# Mutating a minibinder against a type 1 glutamine amidotransferase

The target is a type 1 glutamine amidotransferase from Halobacteriales.

Target sequence: MQGLILATDGLEDSDFSHPYYRLRKAGFDVHVVTPAGEPVTGKHGYEFEADFPFEAHAPEEWTEAYDFAIVPGGDSPEALRPEAPAAADLLRAFDEAGKPIAAICHGLQLLISADVLEGRTVTGYRSLEVDAENAGATWVDEPVVVDDNLVTSRAPEDLPVFMGTFLTEFAGPEAGADWSEPATPPA

Starting binder, the first template: MSYYEKIMEAIYNDNEEEAKKAVKEFLEQADDEEIEKMIKFLEHFSKYYFDEDQKEIAAELIDMLEAHQ

Computed backbone of the complex, before any changes:
Amino acid sequence: MQGLILATDGLEDSDFSHPYYRLRKAGFDVHVVTPAGEPVTGKHGYEFEADFPFEAHAPEEWTEAYDFAIVPGGDSPEALRPEAPAAADLLRAFDEAGKPIAAICHGLQLLISADVLEGRTVTGYRSLEVDAENAGATWVDEPVVVDDNLVTSRAPEDLPVFMGTFLTEFAGPEAGADWSEPATPPA
Amino acid sequence: MSYYEKIMEAIYNDNEEEAKKAVKEFLEQADDEEIEKMIKFLEHFSKYYFDEDQKEIAAELIDMLEAHQ
Repeated sequence: MQGLILATDGLEDSDFSHPYYRLRKAGFDVHVVTPAGEPVTGKHGYEFEADFPFEAHAPEEWTEAYDFAIVPGGDSPEALRPEAPAAADLLRAFDEAGKPIAAICHGLQLLISADVLEGRTVTGYRSLEVDAENAGATWVDEPVVVDDNLVTSRAPEDLPVFMGTFLTEFAGPEAGADWSEPATPPA
Repeated sequence: MSYYEKIMEAIYNDNEEEAKKAVKEFLEQADDEEIEKMIKFLEHFSKYYFDEDQKEIAAELIDMLEAHQ
């Protein structure tokens, strides 16, 4: 089973690192997608390698090859909106396929861009409350919120419960049975 | 794989021996600025994200890094 992290420069370093290493410890392959497949620098100066550009596959091909998507916060989600519109298209396709999406902090911005929040209960970075409500969501102020295939959290302090909840909901024996097959990398 | 990546993966896997090995290799080529950055990084993760076993490993790595400065 393998997942994606959607990223560009300016991400919150812990929003990337904690999920990345936590998921790999749990036995998942995790691949990093950036606008051109370039390495990224977090807002605190740590560098992260990338595996693919967004243009490597169409959104549907990403959903066939990968089981879940993770969206770190920081400045990265806002930058991805104009720099890589394909990021929102990818998330929309994952949601349409009923596949897990986990977004923390400003990562919610990409879910707003993907237009997948109508009727959903979410959280995120506190300044996004009105934006999420305008996108049709119900906002709650909780460390982690699960709504069907969506897991959302507010800030780096929530990272332990964010990933703990994601793994319990979607990587447990019952959820893992549907996603336990090794995915073929996208062509 | 960067030394940051090797050290982090070792800590998350509770592999103290690999974490110490990675720090020793890092120290063979790191300058003082890189060492200080690594200390701050480990202190930050220990404060917010590491569990108790990972905190213990991180504390030993920080001791190694500080002793080298």

Every structure and every effect on binding described here comes from computation, not from experiment.

## Y49L/E60K

Say we build Y49L/E60K into the binder: is the prediction a gain, a loss or no real change in binding? No real change.

Binder Y49, in a loop, rests against target S14, P156, L159 and P160. Leucine keeps the contacts with L159 and P160 and trades the others for target H18, which suggests that a smaller nonpolar side chain can serve here. Binder position 60, in helix 4, makes no lasting contact with either charge. The starting binder remains the template.

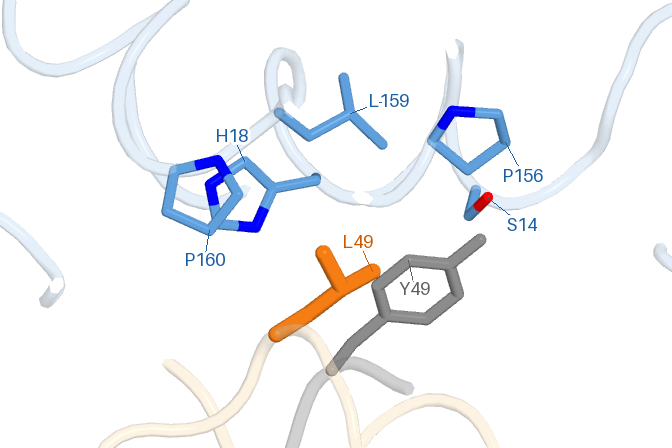
Y49L, with the old side chain in gray, the new one in orange and target S14, H18, P156, L159 and P160 in blue. Throughout, dashed lines are the polar contacts of just the one model drawn; some don't hold up in repeat predictions, and the text doesn't count them.

## D14Y/K37L

Would the D14Y/K37L mutant bind more weakly than the template, or more strongly? Much more weakly, by prediction.

In the template, binder loop residue D14 forms a salt bridge with target K25. Binder K37, in helix 3, hydrogen-bonds to the backbone of target G45 and lies against target Y46. The mutant cannot be placed reliably on the target, so its contacts are unknown. Losing these polar links is a plausible cause, but the blame cannot be divided between the mutations. Neither is kept.

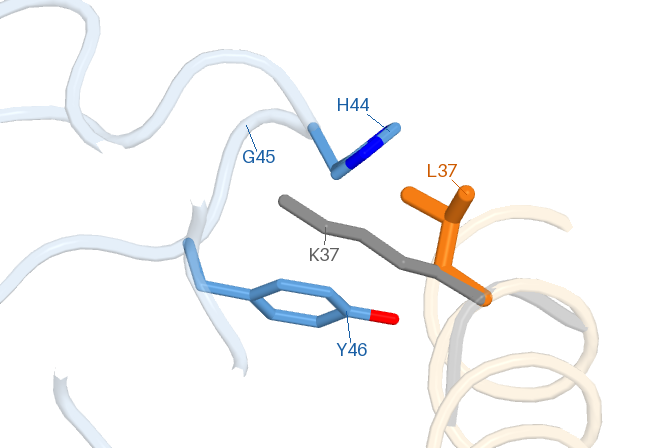
K37L near target H44, G45 and Y46, with the mutant laid onto the template's pose.

## Y4Q/E5H

Is the Y4Q/E5H mutant likely to gain or lose affinity? It is predicted to gain.

Both positions lie in binder helix 1. Y4 hydrogen-bonds to target S17 and meets target Y46 and F48, whereas Q4 keeps only the Y46 contact. Binder E5 just grazes target Y21 and E49, but H5 sits against Y21 and hydrogen-bonds to it. Histidine offers a tyrosine both a ring and a polar partner, which may outweigh the lost contacts, although neither mutation is tested alone. This mutant becomes the template.

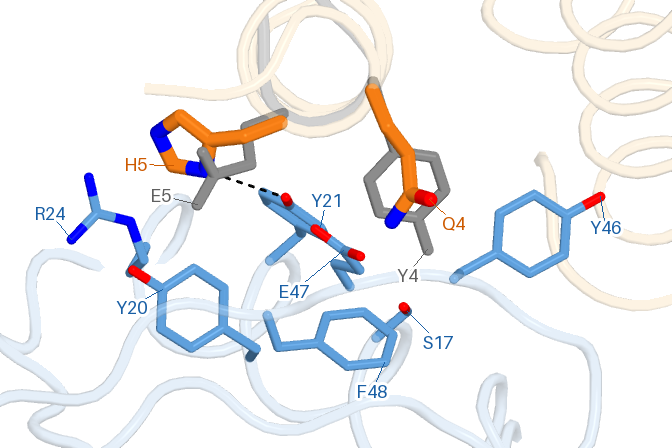
Y4Q/E5H among target S17, Y20, Y21, R24, Y46, E47 and F48.

## N13L/F41D

In what direction, if any, would N13L/F41D move binding? Predicted binding stays about where it is.

Binder N13, at the end of helix 1, only brushes target K25, while leucine settles against it. In helix 3, binder F41 leans on target Y46, and aspartate preserves that contact while adding a hydrogen bond. The new interactions bring no clear benefit, perhaps because partly burying a charge has its own cost. The template is unchanged.

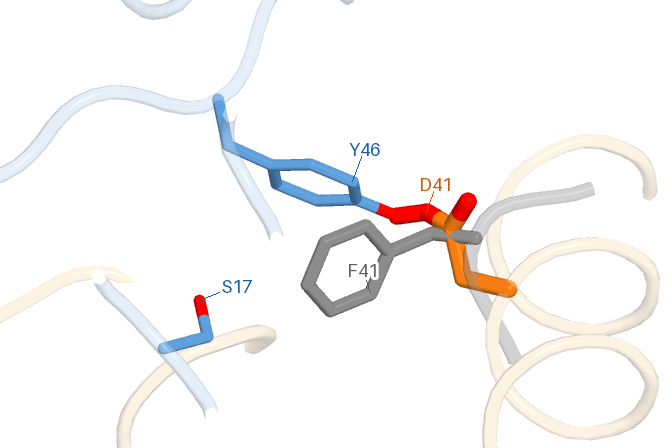
F41D beside target S17 and Y46.

## F45E/F50D

What does F45E/F50D do to target engagement? Stronger engagement is predicted.

Binder F45, in helix 3, lies over target S14 and S17. Glutamate hydrogen-bonds to both serines, which a phenyl ring is poorly equipped to do. Binder loop residue F50 has no stable partner, but D50 forms a salt bridge with target R22 and a hydrogen bond with target H18.

The binder also shifts: its H44 reaches target E12 and target H44, its Y48 meets target S14, and its Y12 gives up a hydrogen bond to target H18. Carboxylates appear to suit this polar surface, though the mutations share the credit. Both enter the template.

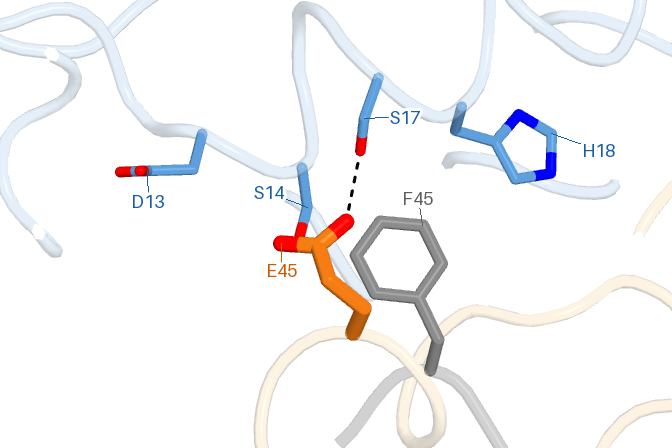
F45E with target D13, S14, S17 and H18.

## N13S/Y49N

We need a binder at least as good as the template. Does N13S/Y49N clear that bar? No, its predicted binding falls short.

In the shifted pose, binder Y49 only skims target P160, as binder N13 does target K25. Neither smaller replacement holds a contact. Elsewhere, binder E45 loses its hydrogen bond to target S14 and binder D50 its bond to target H18, while the binder backbone gains bonds to target Y46. The indirect losses may matter more than the faint contacts at the mutated sites. The template stands.

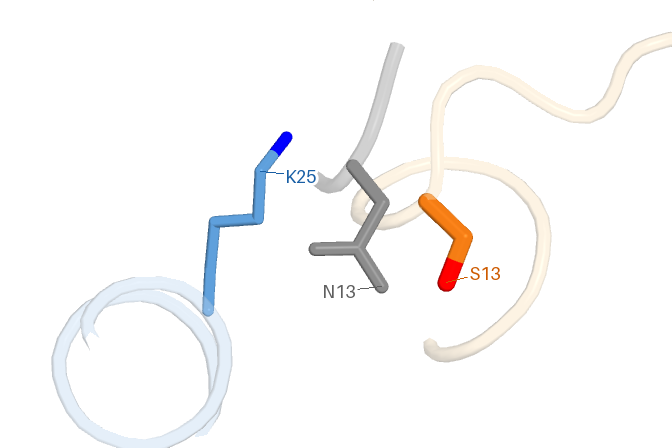
N13S shown with target K25.

## Y48K

Suppose we put Y48K into the binder: gain, loss or no real change? A large predicted loss.

Binder Y48, in helix 3, nestles among target S14, P156, E157 and L159. Lysine still reaches S14, P156 and L159, but it loses E157 and forms no salt bridge, despite their opposite charges. This lone mutation shows that the position matters. A broad, rigid ring probably covers the proline and leucine better than a flexible, charged chain can. Y48 stays.

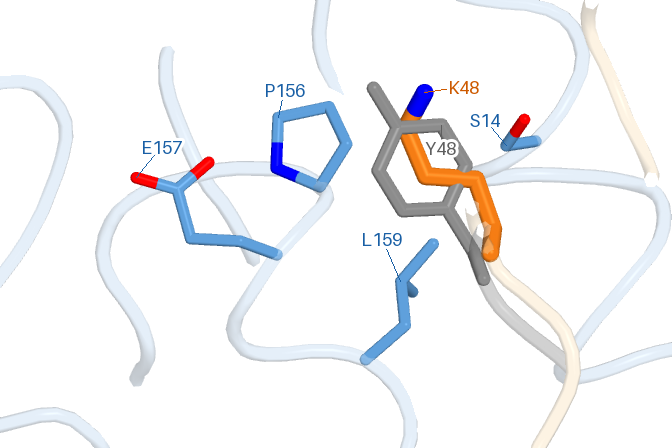
Y48K among target S14, P156, E157 and L159.

## N13K/E45L

Would N13K/E45L make binding weaker or stronger than the template's? Weaker, according to the prediction.

Leucine at binder position 45 still touches target S14 but cannot make glutamate's hydrogen bonds to S14 and S17. Binder H44 also loses a hydrogen bond to S14. At binder position 13, lysine gives up the faint contact with target K25. Leaving the serines without polar partners is a likely cause, though N13K may contribute. Both mutations are dropped.

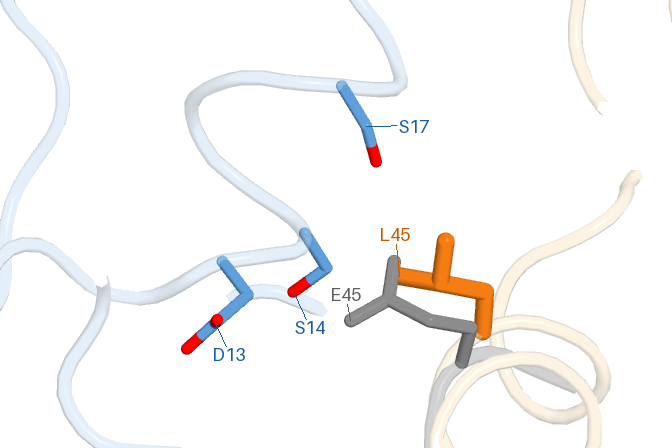
E45L with target D13, S14 and S17.

## D50M

Should the D50M mutant gain or lose affinity? It is expected to lose a great deal.

Methionine removes binder D50's salt bridge to target R22 and its hydrogen bond to target H18, leaving only a glancing contact with target W179. The pose moves, and binder Y12 loses its hold on target H18 and K25. New contacts from binder Y48 to target P185 and P186 do not compensate. Since neither methionine nor the original phenylalanine engages R22, the carboxylate probably anchors this loop. The template keeps D50.

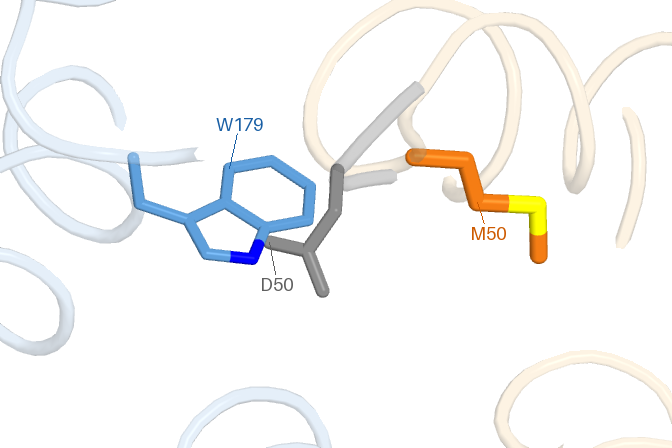
D50M and target W179, with the template laid onto the mutant's pose.

## E9I/Q54K

Which way, if at all, would E9I/Q54K move binding? Downward, as modelled.

Binder E9, in helix 1, lies against target Y21 and pairs with target R24. Isoleucine retains the Y21 contact but cannot form the salt bridge. In helix 4, binder Q54 sits at the edge of target K25, so lysine there brings positive charges together. Binder D50 also loses its bond to target H18. Both mutations make the binder more positive opposite a basic patch, and either could explain the decline. Neither is carried forward.

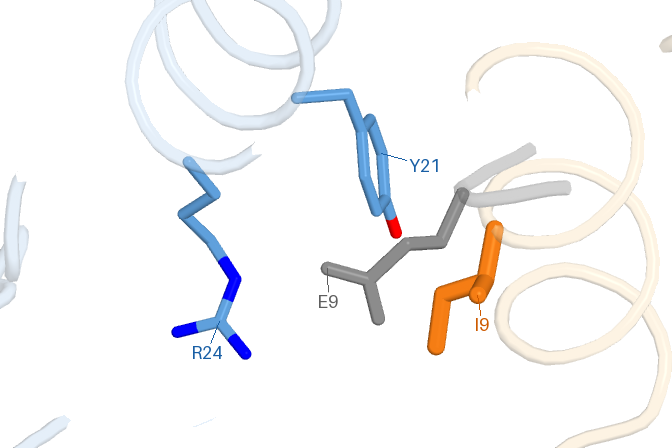
E9I beside target Y21 and R24.

## N13Y/E45N

What consequence does N13Y/E45N have for target engagement? The prediction is weaker engagement.

Tyrosine at binder position 13 reaches further than asparagine, meeting target K25, A183 and P186. Binder N45, shorter than glutamate and uncharged, scarcely reaches target S14 and S17, and the hydrogen bonds to them disappear, including the one from binder H44 to S14. Polarity alone thus seems insufficient at position 45, although N13Y's effect cannot be separated out. The template stays as it is.

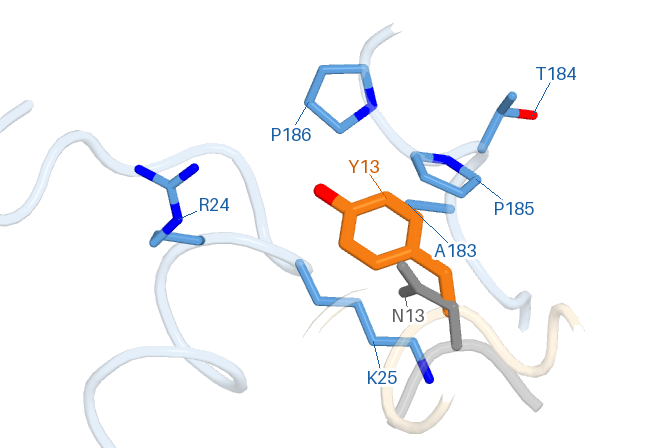
N13Y with target R24, K25 and A183 through P186.

## F41N/E45I

If we want binding no worse than the template's, does F41N/E45I qualify? No, it is predicted to fall below that mark.

Binder N41 keeps phenylalanine's contact with target Y46 and adds hydrogen bonds to target D13 and the backbone of target H44. Binder I45, however, replaces the bonds to target S14 and S17 with marginal contact, and binder D50 loses its bond to target H18. Mutants carrying leucine, asparagine or isoleucine at position 45 all fare worse, which points to the lost glutamate even though each has another mutation. The template is retained.

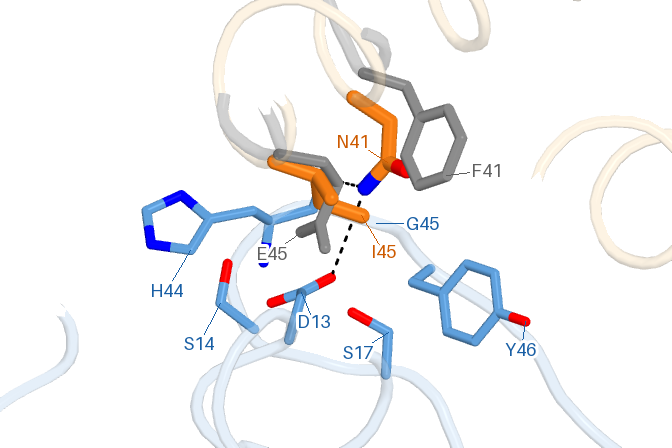
F41N/E45I among target D13, S14, S17, H44, G45 and Y46.

## M8F

Say we introduce M8F: does binding show a gain, a loss or no real change? A computed gain.

Binder M8, in helix 1, contacts target Y21. Phenylalanine spans both Y21 on the target's helix and Y46 on its neighboring strand, probably filling the space between these rings more completely. Nearby, binder Q4 gains a hydrogen bond to the backbone of target E47, and binder F41 gains contact with target G45 and a backbone hydrogen bond to Y46. The benefit traces to this single mutation, which joins the template.

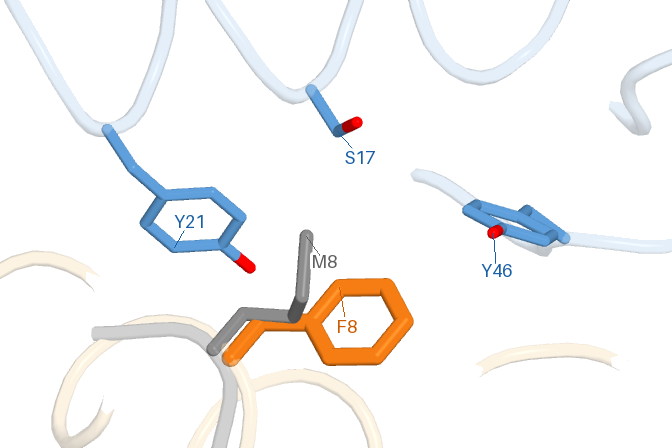
M8F with target S17, Y21 and Y46.

## N15D/D51T

Would the N15D/D51T mutant hold the target less tightly than the template, or more? More tightly, by prediction.

Both positions lie in binder loops, and neither has a persistent target contact before or after mutation, so the contacts do not explain the gain. They adjoin binder D14 and D50, and an effect on loop shape or local charge is conceivable but unproven. This mutant becomes the template.

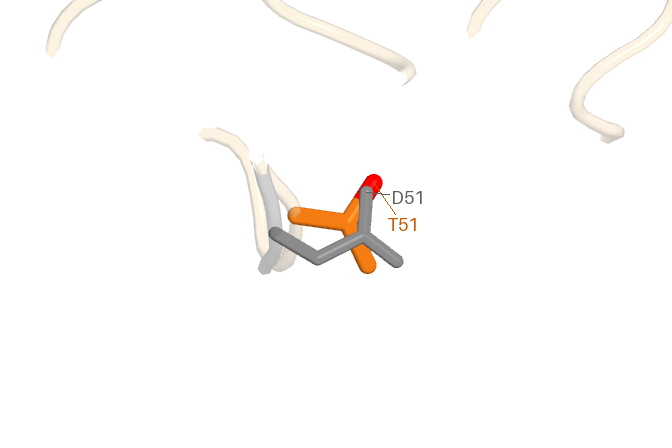
D51T, with no target residue close enough to be drawn.

## Y12L/F41Y

Is Y12L/F41Y likely to raise or lower affinity? It is predicted to lower it sharply.

Binder Y12, in helix 1, lies against target H18 and Y21, and its backbone hydrogen-bonds to target K25. Leucine keeps Y21 and K25 but loses H18. Binder Y41 still rests on target Y46, but lacks F41's contact with target G45 and its backbone bond to Y46. Binder Q4, H44 and E45 also lose contacts along that strand. The missing ring at position 12, the added hydroxyl at 41 or both could be responsible. Neither mutation is kept.

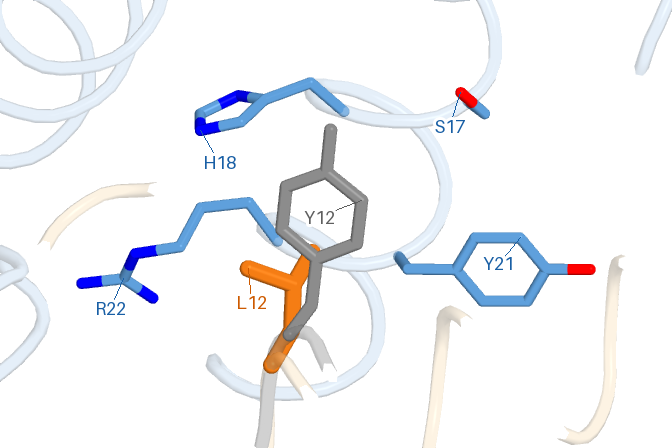
Y12L with target S17, H18, Y21 and R22.

## The resulting design

The best design carries Y4Q/E5H/M8F/N15D/F45E/F50D/D51T. It is predicted to bind far better than the starting binder, and its interface is modelled with confidence.

Final sequence: MSYQHKIFEAIYNDDEEEAKKAVKEFLEQADDEEIEKMIKFLEHESKYYDTEDQKEIAAELIDMLEAHQ

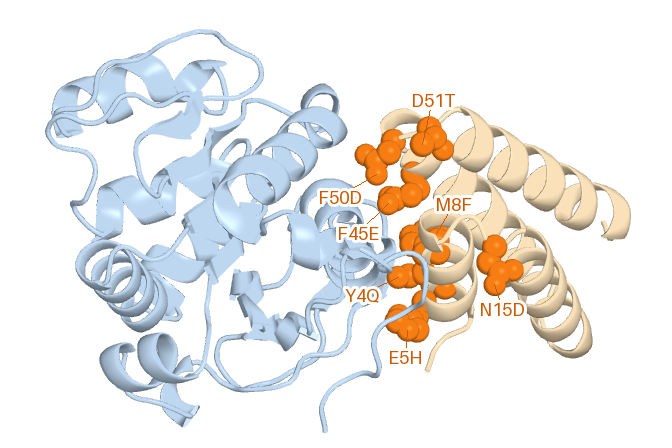
The whole final complex, with the target in pale blue, the binder in pale orange and the side chains that differ from the start as orange spheres.

## What this target wants from a binder

The predictions favor aromatic packing combined with well-placed acidic groups. Single mutations give the clearest evidence, supporting binder F8 across target Y21 and Y46, binder Y48 against target P156 and L159, and binder D50 paired with target R22 and H18.

Paired mutations consistently support glutamate at binder position 45, where it can hydrogen-bond to target S14 and S17. More tentatively, they favor binder Q4 and H5 together, Y12 against target H18 and Y21, and K37 by the target strand, where it finally pairs with E47. Acidic residues also seem suited to binder positions 9 and 14, facing target R24 and K25. Binder F41 contacts target Y46, though aspartate there is tolerated alongside N13L in an earlier template. N15D/D51T helps without direct contact.

The predictions argue against lysine at binder position 48, nonpolar replacements at 45 or 50, and added positive charge near target R24 and K25. Extra contacts from binder positions 13 or 41 do not rescue mutants that give up E45.